User: The target is a phosphopantetheine-binding protein from Streptomyces, possibly a single domain of it, and the binder is a nanobody.

Target: MTPVAAHLAQARDLLRGCLRPPSMSDLISDTDLLAYAGVDSLATIQLIARCEAVLDRPLTPHEAGGLDSITAVAELLATSPAAGTGTSTEGTSERGRA

Starting nanobody: QVQLQESGGGLVQPGGSLRLSCTASESLSSFYVVGWYRQISGKERELVARIFLLSDSTDYSDSVKGRFTITRDNTKNTVYLQMNSLKRGDTAVYYCNAINFSGSEPEKIWGQGTQVTVSS

The predicted pose of the binder on its target:
């Protein structure tokens, strides 16, 4: 399984909560442009924040501007470390707020 | 205020098994991602396993793949980490983490940790 393919369901999980209705994510193919599928700027802002929480870091402007498809989100999620020795935390204390 | 309580840690011999539990003070339907992290003494905290609760999609660190399994039980508001074939290198404090998207910003919640010691 490619790293991207392993993250497509995760990408849909994050997008589903940004949509009204959430089931709209089932109508979007992996490569559809989200803007043309009706994902507005509010949903995009929410999606960015969710990606940041999962990756445990802020997105660069390039990464945030590149979230134009489910595949792009999956590619971003695949950048999360899989190794057991690295750190992915934002600092010394992680409480509640992102 | 949502709280996470870890349990199930303890002392075990190499090759043994333990099951950790992370119980939330509210329904798991409030969370999108729940994970287990560990801090090995003298090292930074690292991801061990996580589960995306809508799809049941899971991630594992390479060091635990094939030995650890993350699962959930919605009726008990609990996420489990089954740890098999334990090695001395798995000795660490294990922390549960949950991500809630119900507010305007994502909220990350940490438990207090449970000690796992693998020693003969």
């Amino acid at each position: 399984m490619t790293p991207v393919a392993a993250h497509l369901a995760q990408a849909r999980d994050l997008l589903r909560g940004c949509l009204r209705p959430p089931s709209m994510s089932d109508l979007i193919s992996d490569t559809d442009l989200l803007a043309y599928a009706g994902v507005d700027s509010l949903a995009t802002i929410q999606l960015i924040a969710r990606c940041e929480a999962v990756l445990d870091r802020p997105l660069t402007p390039h990464e945030a501007g590149g979230l134009d498809s489910i595949t792009a989100v999956a590619e971003l999620l695949a950048t999360s470390p899989a190794a057991g020795t690295g750190t992915s935390t934002e600092g010394t204390s992680e409480r509640g707020r992102a | 205020q949502v709280q996470l309580q870890e349990s199930g840690g303890g002392l075990v011999q190499p090759g043994g098994s333990l099951r950790l539990s992370c119980t939330a003070s509210e329904s798991l339907s409030s969370f999108y991602v729940v994970g287990w992290y560990r801090q090995i003494s003298g090292k930074e905290r690292e991801l061990v396993a996580r589960i995306f609760l809508l799809s049941d999609s899971t991630d594992y660190s390479d060091s635990v793949k094939g030995r650890f399994t993350i699962t959930r039980d919605n009726t008990k508001n609990t996420v489990y980490l089954q740890m098999n074939s334990l090695k001395r290198g798995d000795t660490a404090v294990y922390y549960c983490n949950a991500i809630n998207f119900s507010g305007s910003e994502p909220e990350k919640i940490w438990g207090q940790g449970t000690q796992v010691t693998v020693s003969s």

How does the starting design sit?

Model: Every structure and binding effect here is computed, not measured. Numbering is sequential along each chain, with no antibody scheme.

The nanobody lies across two target helices. In CDR2, Ser55 hydrogen-bonds to target Asp13, Ser57 and Asp59 to target Gln10, and Arg50 to the backbone of target Val54. Binder Phe52 rests against target Gln10 and Val54. In CDR3, Ile99, Phe101 and Pro106 together cover target Leu14, Ala49, Arg50, Ala53 and Val54, while Lys108 forms a salt bridge with target Asp56.

User: Calling the best design so far the parent, might its F52Q variant be expected to bind more poorly?

Model: Yes, much poorer binding is expected. The aromatic ring in CDR2 lies against target Gln10 and Val54, and with glutamine no reliable pose emerges. A flexible, polar side chain probably cannot replace that broad nonpolar surface.

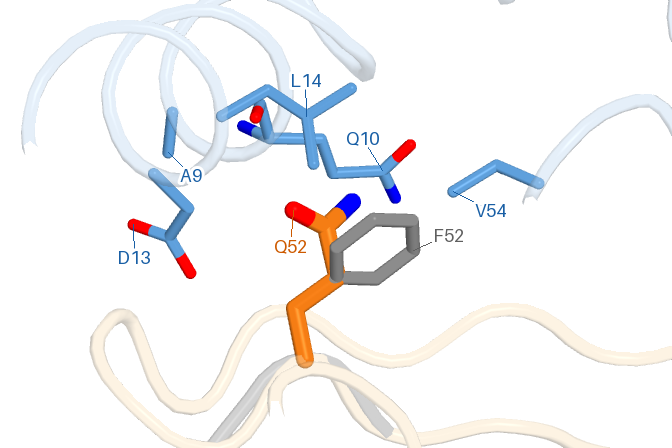
F52Q near target Gln10, Leu14 and Val54, with the old side chain gray, the new one orange and target residues blue. Here and below, any dashes link polar atoms that lie close in one sampled model; only those that persist from model to model count as bonds in the text.

User: Is Y32R+F101Y predicted to strengthen or weaken binding?

Model: It is predicted to weaken it greatly. In the parent, CDR1's Tyr32 grazes target Asp13, Gly17 and Arg50, and Phe101 meets target Leu14 and Arg50. The candidate has no dependable placement. A new charge near the target's arginine or a hydroxyl near its leucine could be responsible.

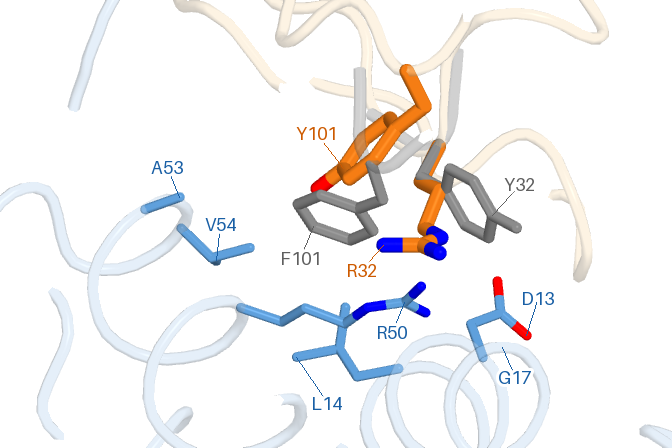
Y32R+F101Y with target Asp13, Leu14 and Arg50.

User: Tell me whether L54I+F101L affects binding.

Model: It seems to: predicted binding weakens sharply. The parent's Leu54 leans on target Asp13 and its Phe101 on target Leu14 and Arg50, but the candidate's position is uncertain. Both mutations stay hydrophobic, so shape presumably matters at one or both sites.

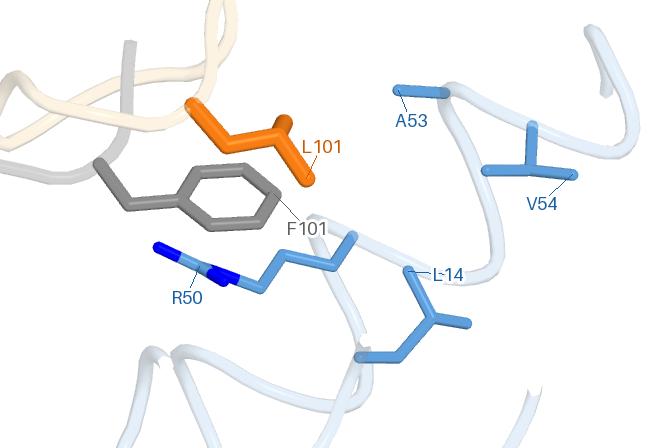
F101L with target Leu14, Arg50, Ala53 and Val54.

User: Would Y32L+L54G+I99L+S104D bind any differently from the parent?

Model: Yes, more strongly by prediction, so it becomes the parent. The pose shifts, and Leu32 settles against target Asp13 and Leu14, while Phe101 leaves Leu14. Gly54 only brushes target Asp13, Leu99 keeps isoleucine's contacts with target Ala53 and Val54, and CDR3 position 104 still makes no lasting contact. Leucine against leucine is a plausible gain, but no mutation can be credited alone.

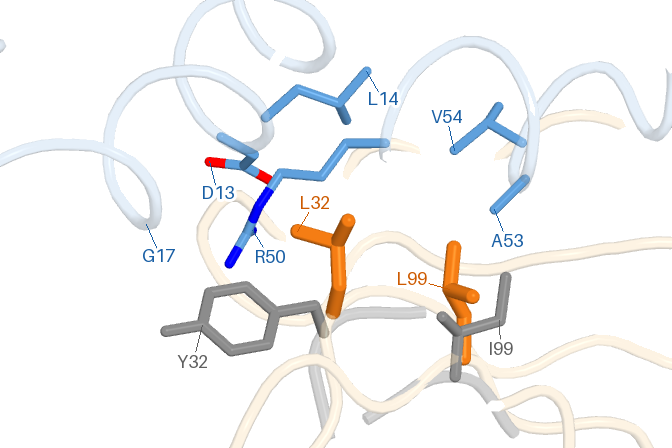
I99L and Y32L with target Asp13, Leu14, Ala53 and Val54.

User: If the parent acquires V33I+F52Y, which direction would binding move?

Model: Downward, most likely. In a shifted pose, CDR1's Ile33 skims target Leu14 as well as Val54, which valine already skims. Tyr52 keeps target Gln10 and Leu14 but trades Val54 for Asp13. The hydroxyl may draw the ring off the nonpolar patch, though the bulkier isoleucine could also contribute.

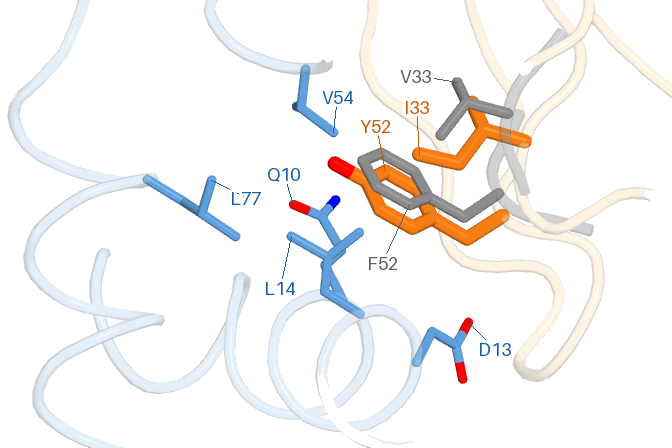
F52Y+V33I with target Gln10, Asp13, Leu14 and Val54.

User: Might D59K+I109V be expected to bind more poorly?

Model: Yes, it should bind far more poorly. Binder Asp59 hydrogen-bonds to target Gln10, whereas CDR3's Ile109 has no regular partner on the target. The candidate finds no convincing pose. Replacing a short hydrogen-bond acceptor with a long, positive side chain is the likelier cause.

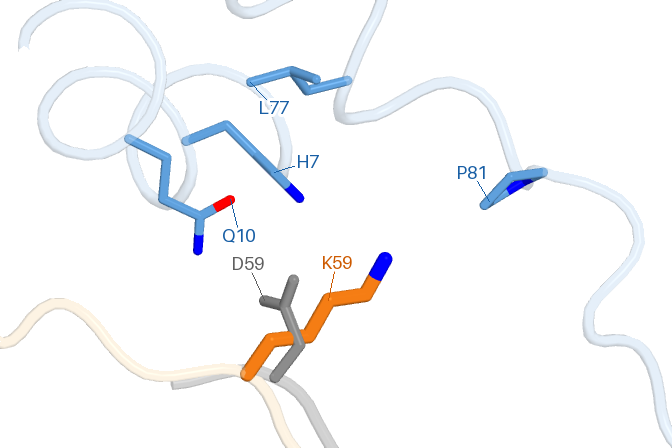
D59K with target His7 and Gln10.

User: Is V33Y+G54Y predicted to strengthen or weaken binding?

Model: It is predicted to weaken it. Tyr33 firms up a faint contact with target Val54, and Tyr54 lies against target Asp13 and Arg16, hydrogen-bonding to the latter. These added contacts do not explain the loss. The pose moves, so accommodating two large rings may cost more than they contribute.

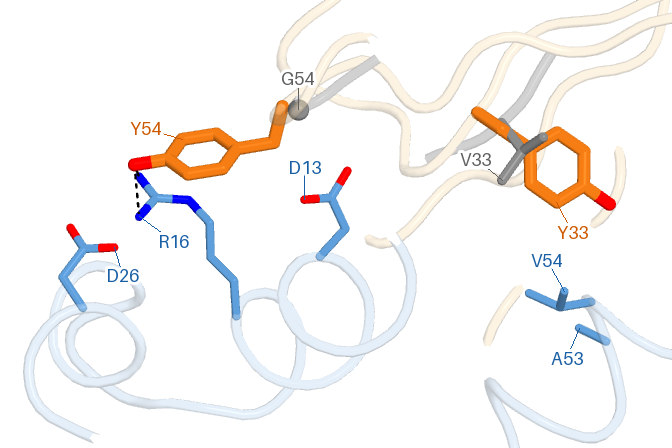
G54Y+V33Y with target Asp13, Arg16 and Val54.

User: Tell me whether S55A+E107R affects binding.

Model: It seems to: modelled binding falls steeply. Binder Ser55 touches target Ala9 and hydrogen-bonds to target Asp13 through both backbone and side chain, while CDR3's Glu107 has no consistent contact. No trustworthy pose remains. Alanine lacks the hydroxyl that suits an aspartate, though the charge reversal at 107 may matter too.

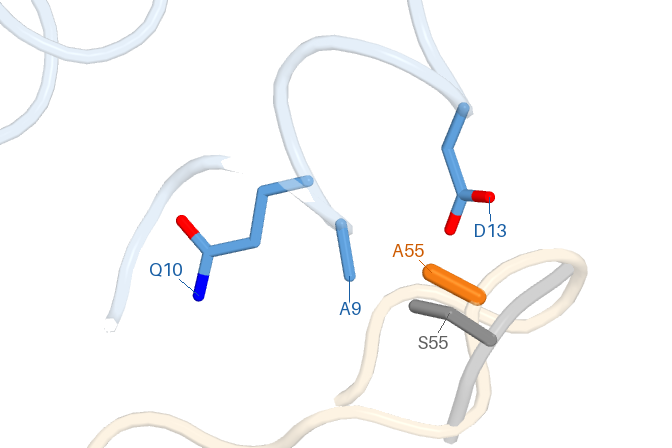
S55A with target Ala9, Gln10 and Asp13.

User: Would K108H bind any differently from the parent?

Model: Yes, it is predicted to bind much more weakly. Here binder Lys108 rests on target Ala53, hydrogen-bonds to its backbone and pairs with target Asp56. With histidine the binder cannot be placed reliably. Being shorter and mostly neutral, it probably cannot supply the interactions this parent uses.

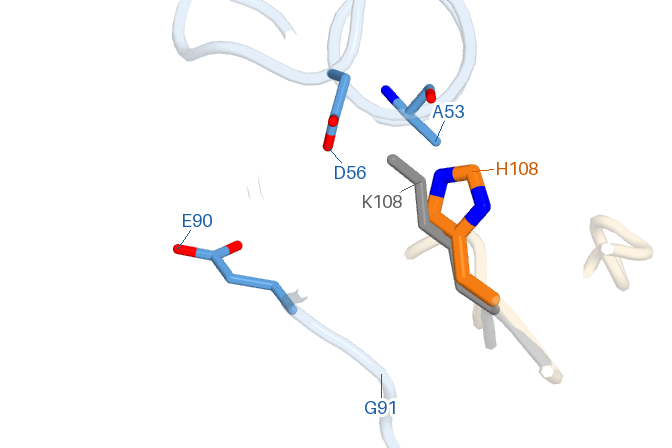
K108H with target Ala53 and Asp56.

User: Suppose the parent acquires R50L+G54A+F101D+I109D. Which way would binding move?

Model: Far downward, most likely, with no credible pose. Leucine cannot make binder Arg50's hydrogen bond to the target Val54 backbone, and aspartate removes the ring lying on target Ala49 and Arg50. Either could be costly. Binder Gly54 and Ile109 have little or no contact to lose.

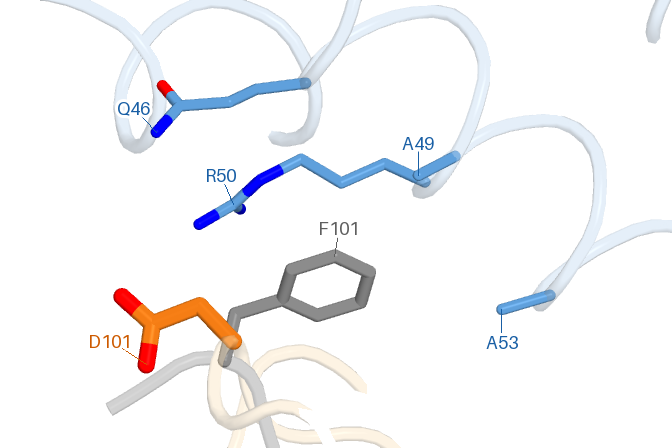
F101D with target Gln46, Ala49, Arg50 and Ala53.

User: Might F52S+D59Y+F101E+K108R be expected to bind more poorly?

Model: Yes, far poorer binding is expected, and the pose is unresolved. The candidate removes both interface phenylalanines and the aspartate bonded to target Gln10. Arg108 keeps a positive charge that could suit target Asp56, but its own effect cannot be separated.

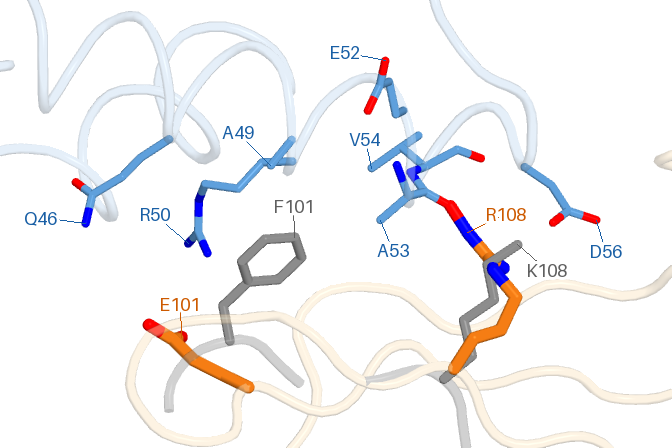
K108R and F101E with target Ala49, Arg50, Ala53 and Asp56.

User: Is S102E predicted to strengthen or weaken binding?

Model: It is predicted to strengthen it, and the mutation is carried forward. Neither serine nor glutamate at this CDR3 position holds a contact with the target, so direct contacts offer no explanation. The pose shifts, perhaps through a change in the loop's shape or charge.

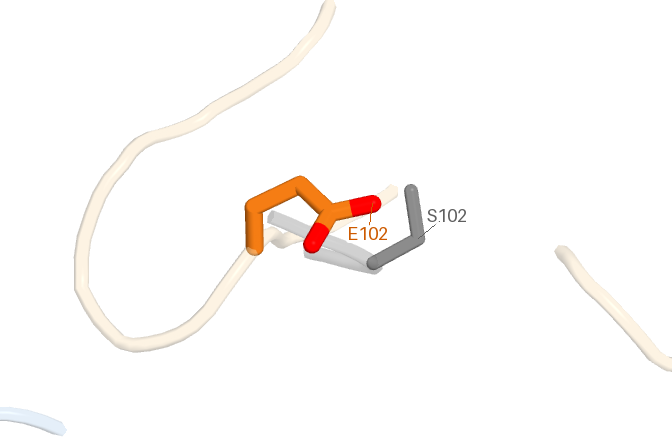
S102E, with no target residue close enough to draw.

User: Tell me whether L32F+S57F affects binding.

Model: It seems to: computed binding weakens greatly. Phe32 adds target Val54 to Asp13 and Leu14, and Phe57 lies on target Ala6 and Gln10 without serine's hydrogen bond. As the pose shifts, binder Phe101 reaches target Leu14 and Pro106 reaches target Ala53. Binder Ser55 swaps a hydrogen bond to target Asp13 for one to Gln10, and Asp59 loses its bond to Gln10. The extra packing apparently cannot repay the disrupted polar network.

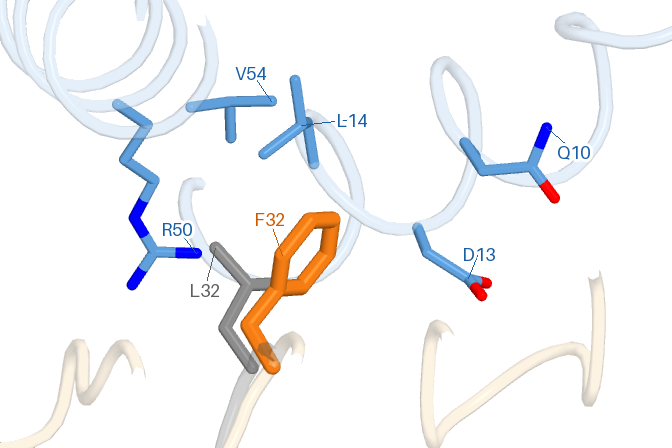
L32F with target Asp13, Leu14 and Val54.

User: Would F52N+G103A bind any differently from the parent?

Model: Yes, far more weakly by prediction, with no settled pose. Asparagine replaces the ring covering target Gln10, Leu14 and Val54, while CDR3's Gly103 only grazes target Gln46. The result echoes F52Q and points to the lost ring, although alanine might also restrict the loop.

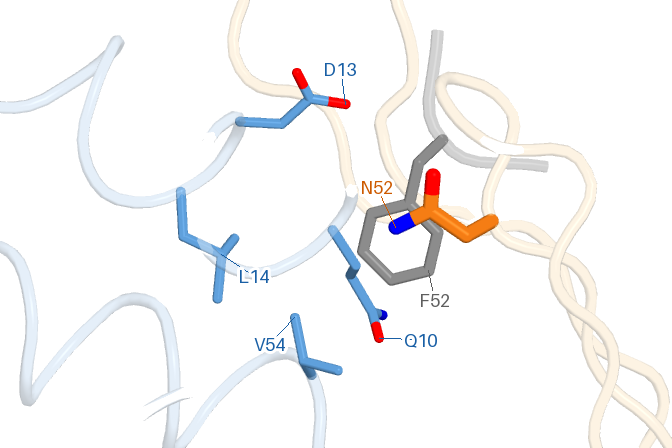
F52N with target Gln10, Asp13, Leu14 and Val54.

User: If the parent acquires N100D, where would binding go?

Model: Downward, most likely. This CDR3 position makes no sustained target contact as either asparagine or aspartate. The pose moves, but the contacts leave the loss unexplained.

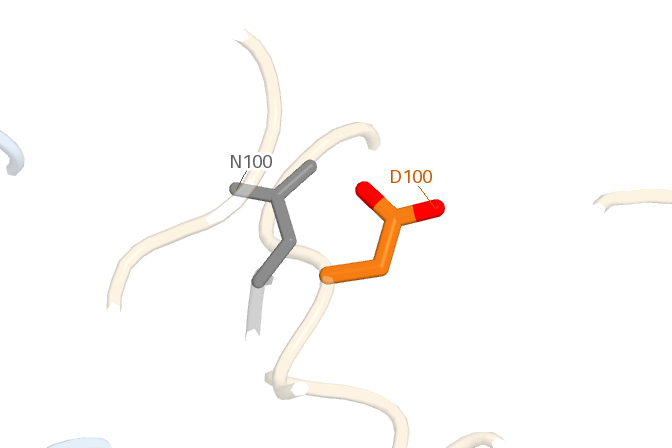
N100D, with no target residue within drawing range.

User: Might D56G+E107I be expected to bind more poorly?

Model: No, it should bind better, and it becomes the parent. Neither binder position, 56 in CDR2 or 107 in CDR3, engages the target steadily before or after. The pose shifts, so removing two negative charges or altering loop flexibility may help indirectly.

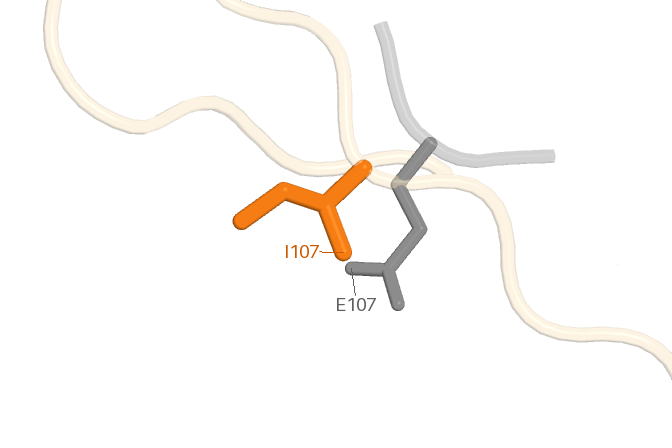
E107I, with no target residue near enough to show.

User: Is N100D+K108H predicted to strengthen or weaken binding?

Model: It is predicted to strengthen it, and both mutations are kept. Asp100 still has no stable target contact. In a shifted pose, His108 gives up lysine's salt bridge with target Asp56 and lightly touches target Thr89 and Ser93, which hardly explains a gain. Each mutation alone lowers predicted binding in an earlier parent, so their pairing or the changed background presumably matters. Lys108 has already lost its target Ala53 contacts in this parent, perhaps making it easier to replace.

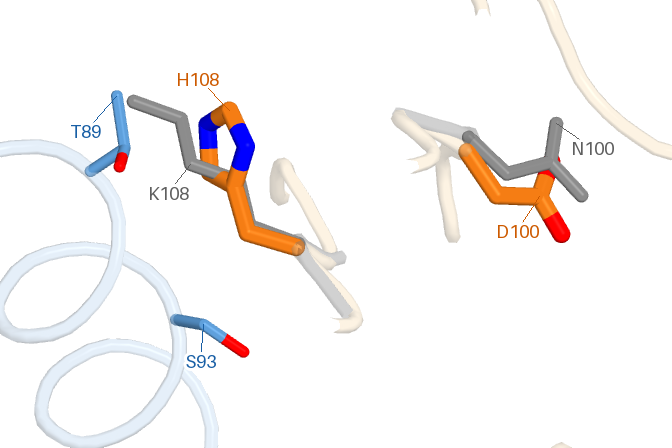
K108H+N100D with target Thr89 and Ser93.

User: Tell me whether F101R+D104H+E105Y+I107T affects binding.

Model: It seems to: predicted binding drops heavily, leaving no reliable pose. In the parent's CDR3, Phe101 covers target Ala49, Arg50 and Ala53, Asp104 now sits against target Ile45 and Gln46, Glu105 brushes target Arg97, and Ile107 makes no steady contact. Putting arginine beside the target's own Arg50 is one plausible cause among several.

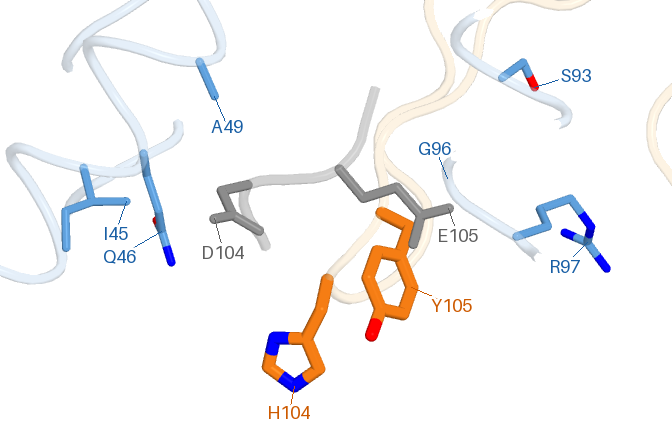
E105Y and D104H with target Ile45, Gln46 and Arg97.

User: Would S57F+I107T bind any differently from the parent?

Model: Yes, much more weakly is the prediction, and its placement is uncertain. Phenylalanine cannot make binder Ser57's hydrogen bond to target Gln10, while position 107 has no lasting contact to lose. Both candidates with S57F fare badly, suggesting a need for a small polar residue, though neither isolates it.

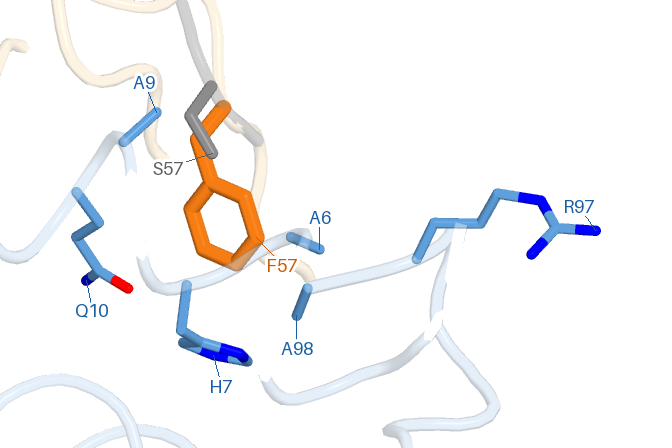
S57F with target Ala6, His7, Ala9 and Gln10.

User: Which design is best overall?

Model: The one carrying Y32L+L54G+D56G+I99L+N100D+S102E+S104D+E107I+K108H. It is predicted to bind far better than the start, with a confidently modelled interface.

Final nanobody: QVQLQESGGGLVQPGGSLRLSCTASESLSSFLVVGWYRQISGKERELVARIFLGSGSTDYSDSVKGRFTITRDNTKNTVYLQMNSLKRGDTAVYYCNALDFEGDEPIHIWGQGTQVTVSS

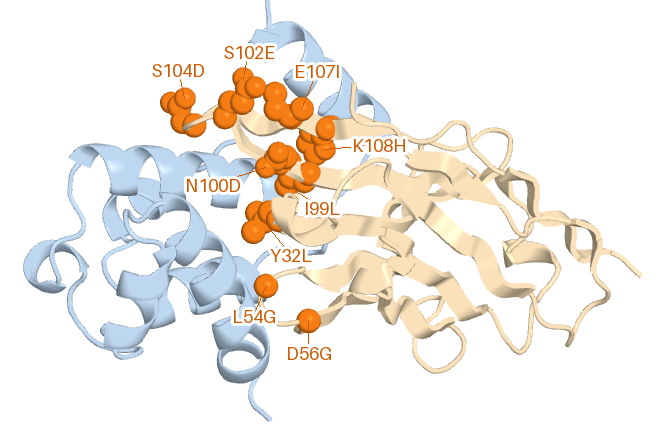
The whole final complex, with the target pale blue, the binder pale orange and side chains that differ from the start as orange spheres.

User: What does this target want from a binder?

Model: The predictions favor a nonpolar core edged by hydrogen bonds. Binder Phe52 covers target Gln10, Asp13, Leu14 and Val54, with Leu32 alongside on Asp13 and Leu14. Binder Phe101 covers target Ala49, Arg50 and Ala53, with Leu99 also on Ala53. Every candidate replacing either phenylalanine fares worse, although only F52Q stands alone.

Around that core, they favor short polar side chains in CDR2: Ser55 for target Asp13, and Ser57 and Asp59 for target Gln10. Binder Arg50 supplies a long hydrogen-bond donor for the target Val54 backbone. At the margins, binder Asp104 meets target Ile45 and Gln46, and framework Leu47 and Trp110 meet target Ala82 and Glu90, respectively.

Positions with little direct contact, such as binder 100, 102 and 108, can still move predicted binding, and the effects at 100 and 108 depend on context. The predictions argue against polar replacements for the two rings, and against bulk at binder 33, 54 or 57 that adds contacts but may displace the pose or its hydrogen bonds.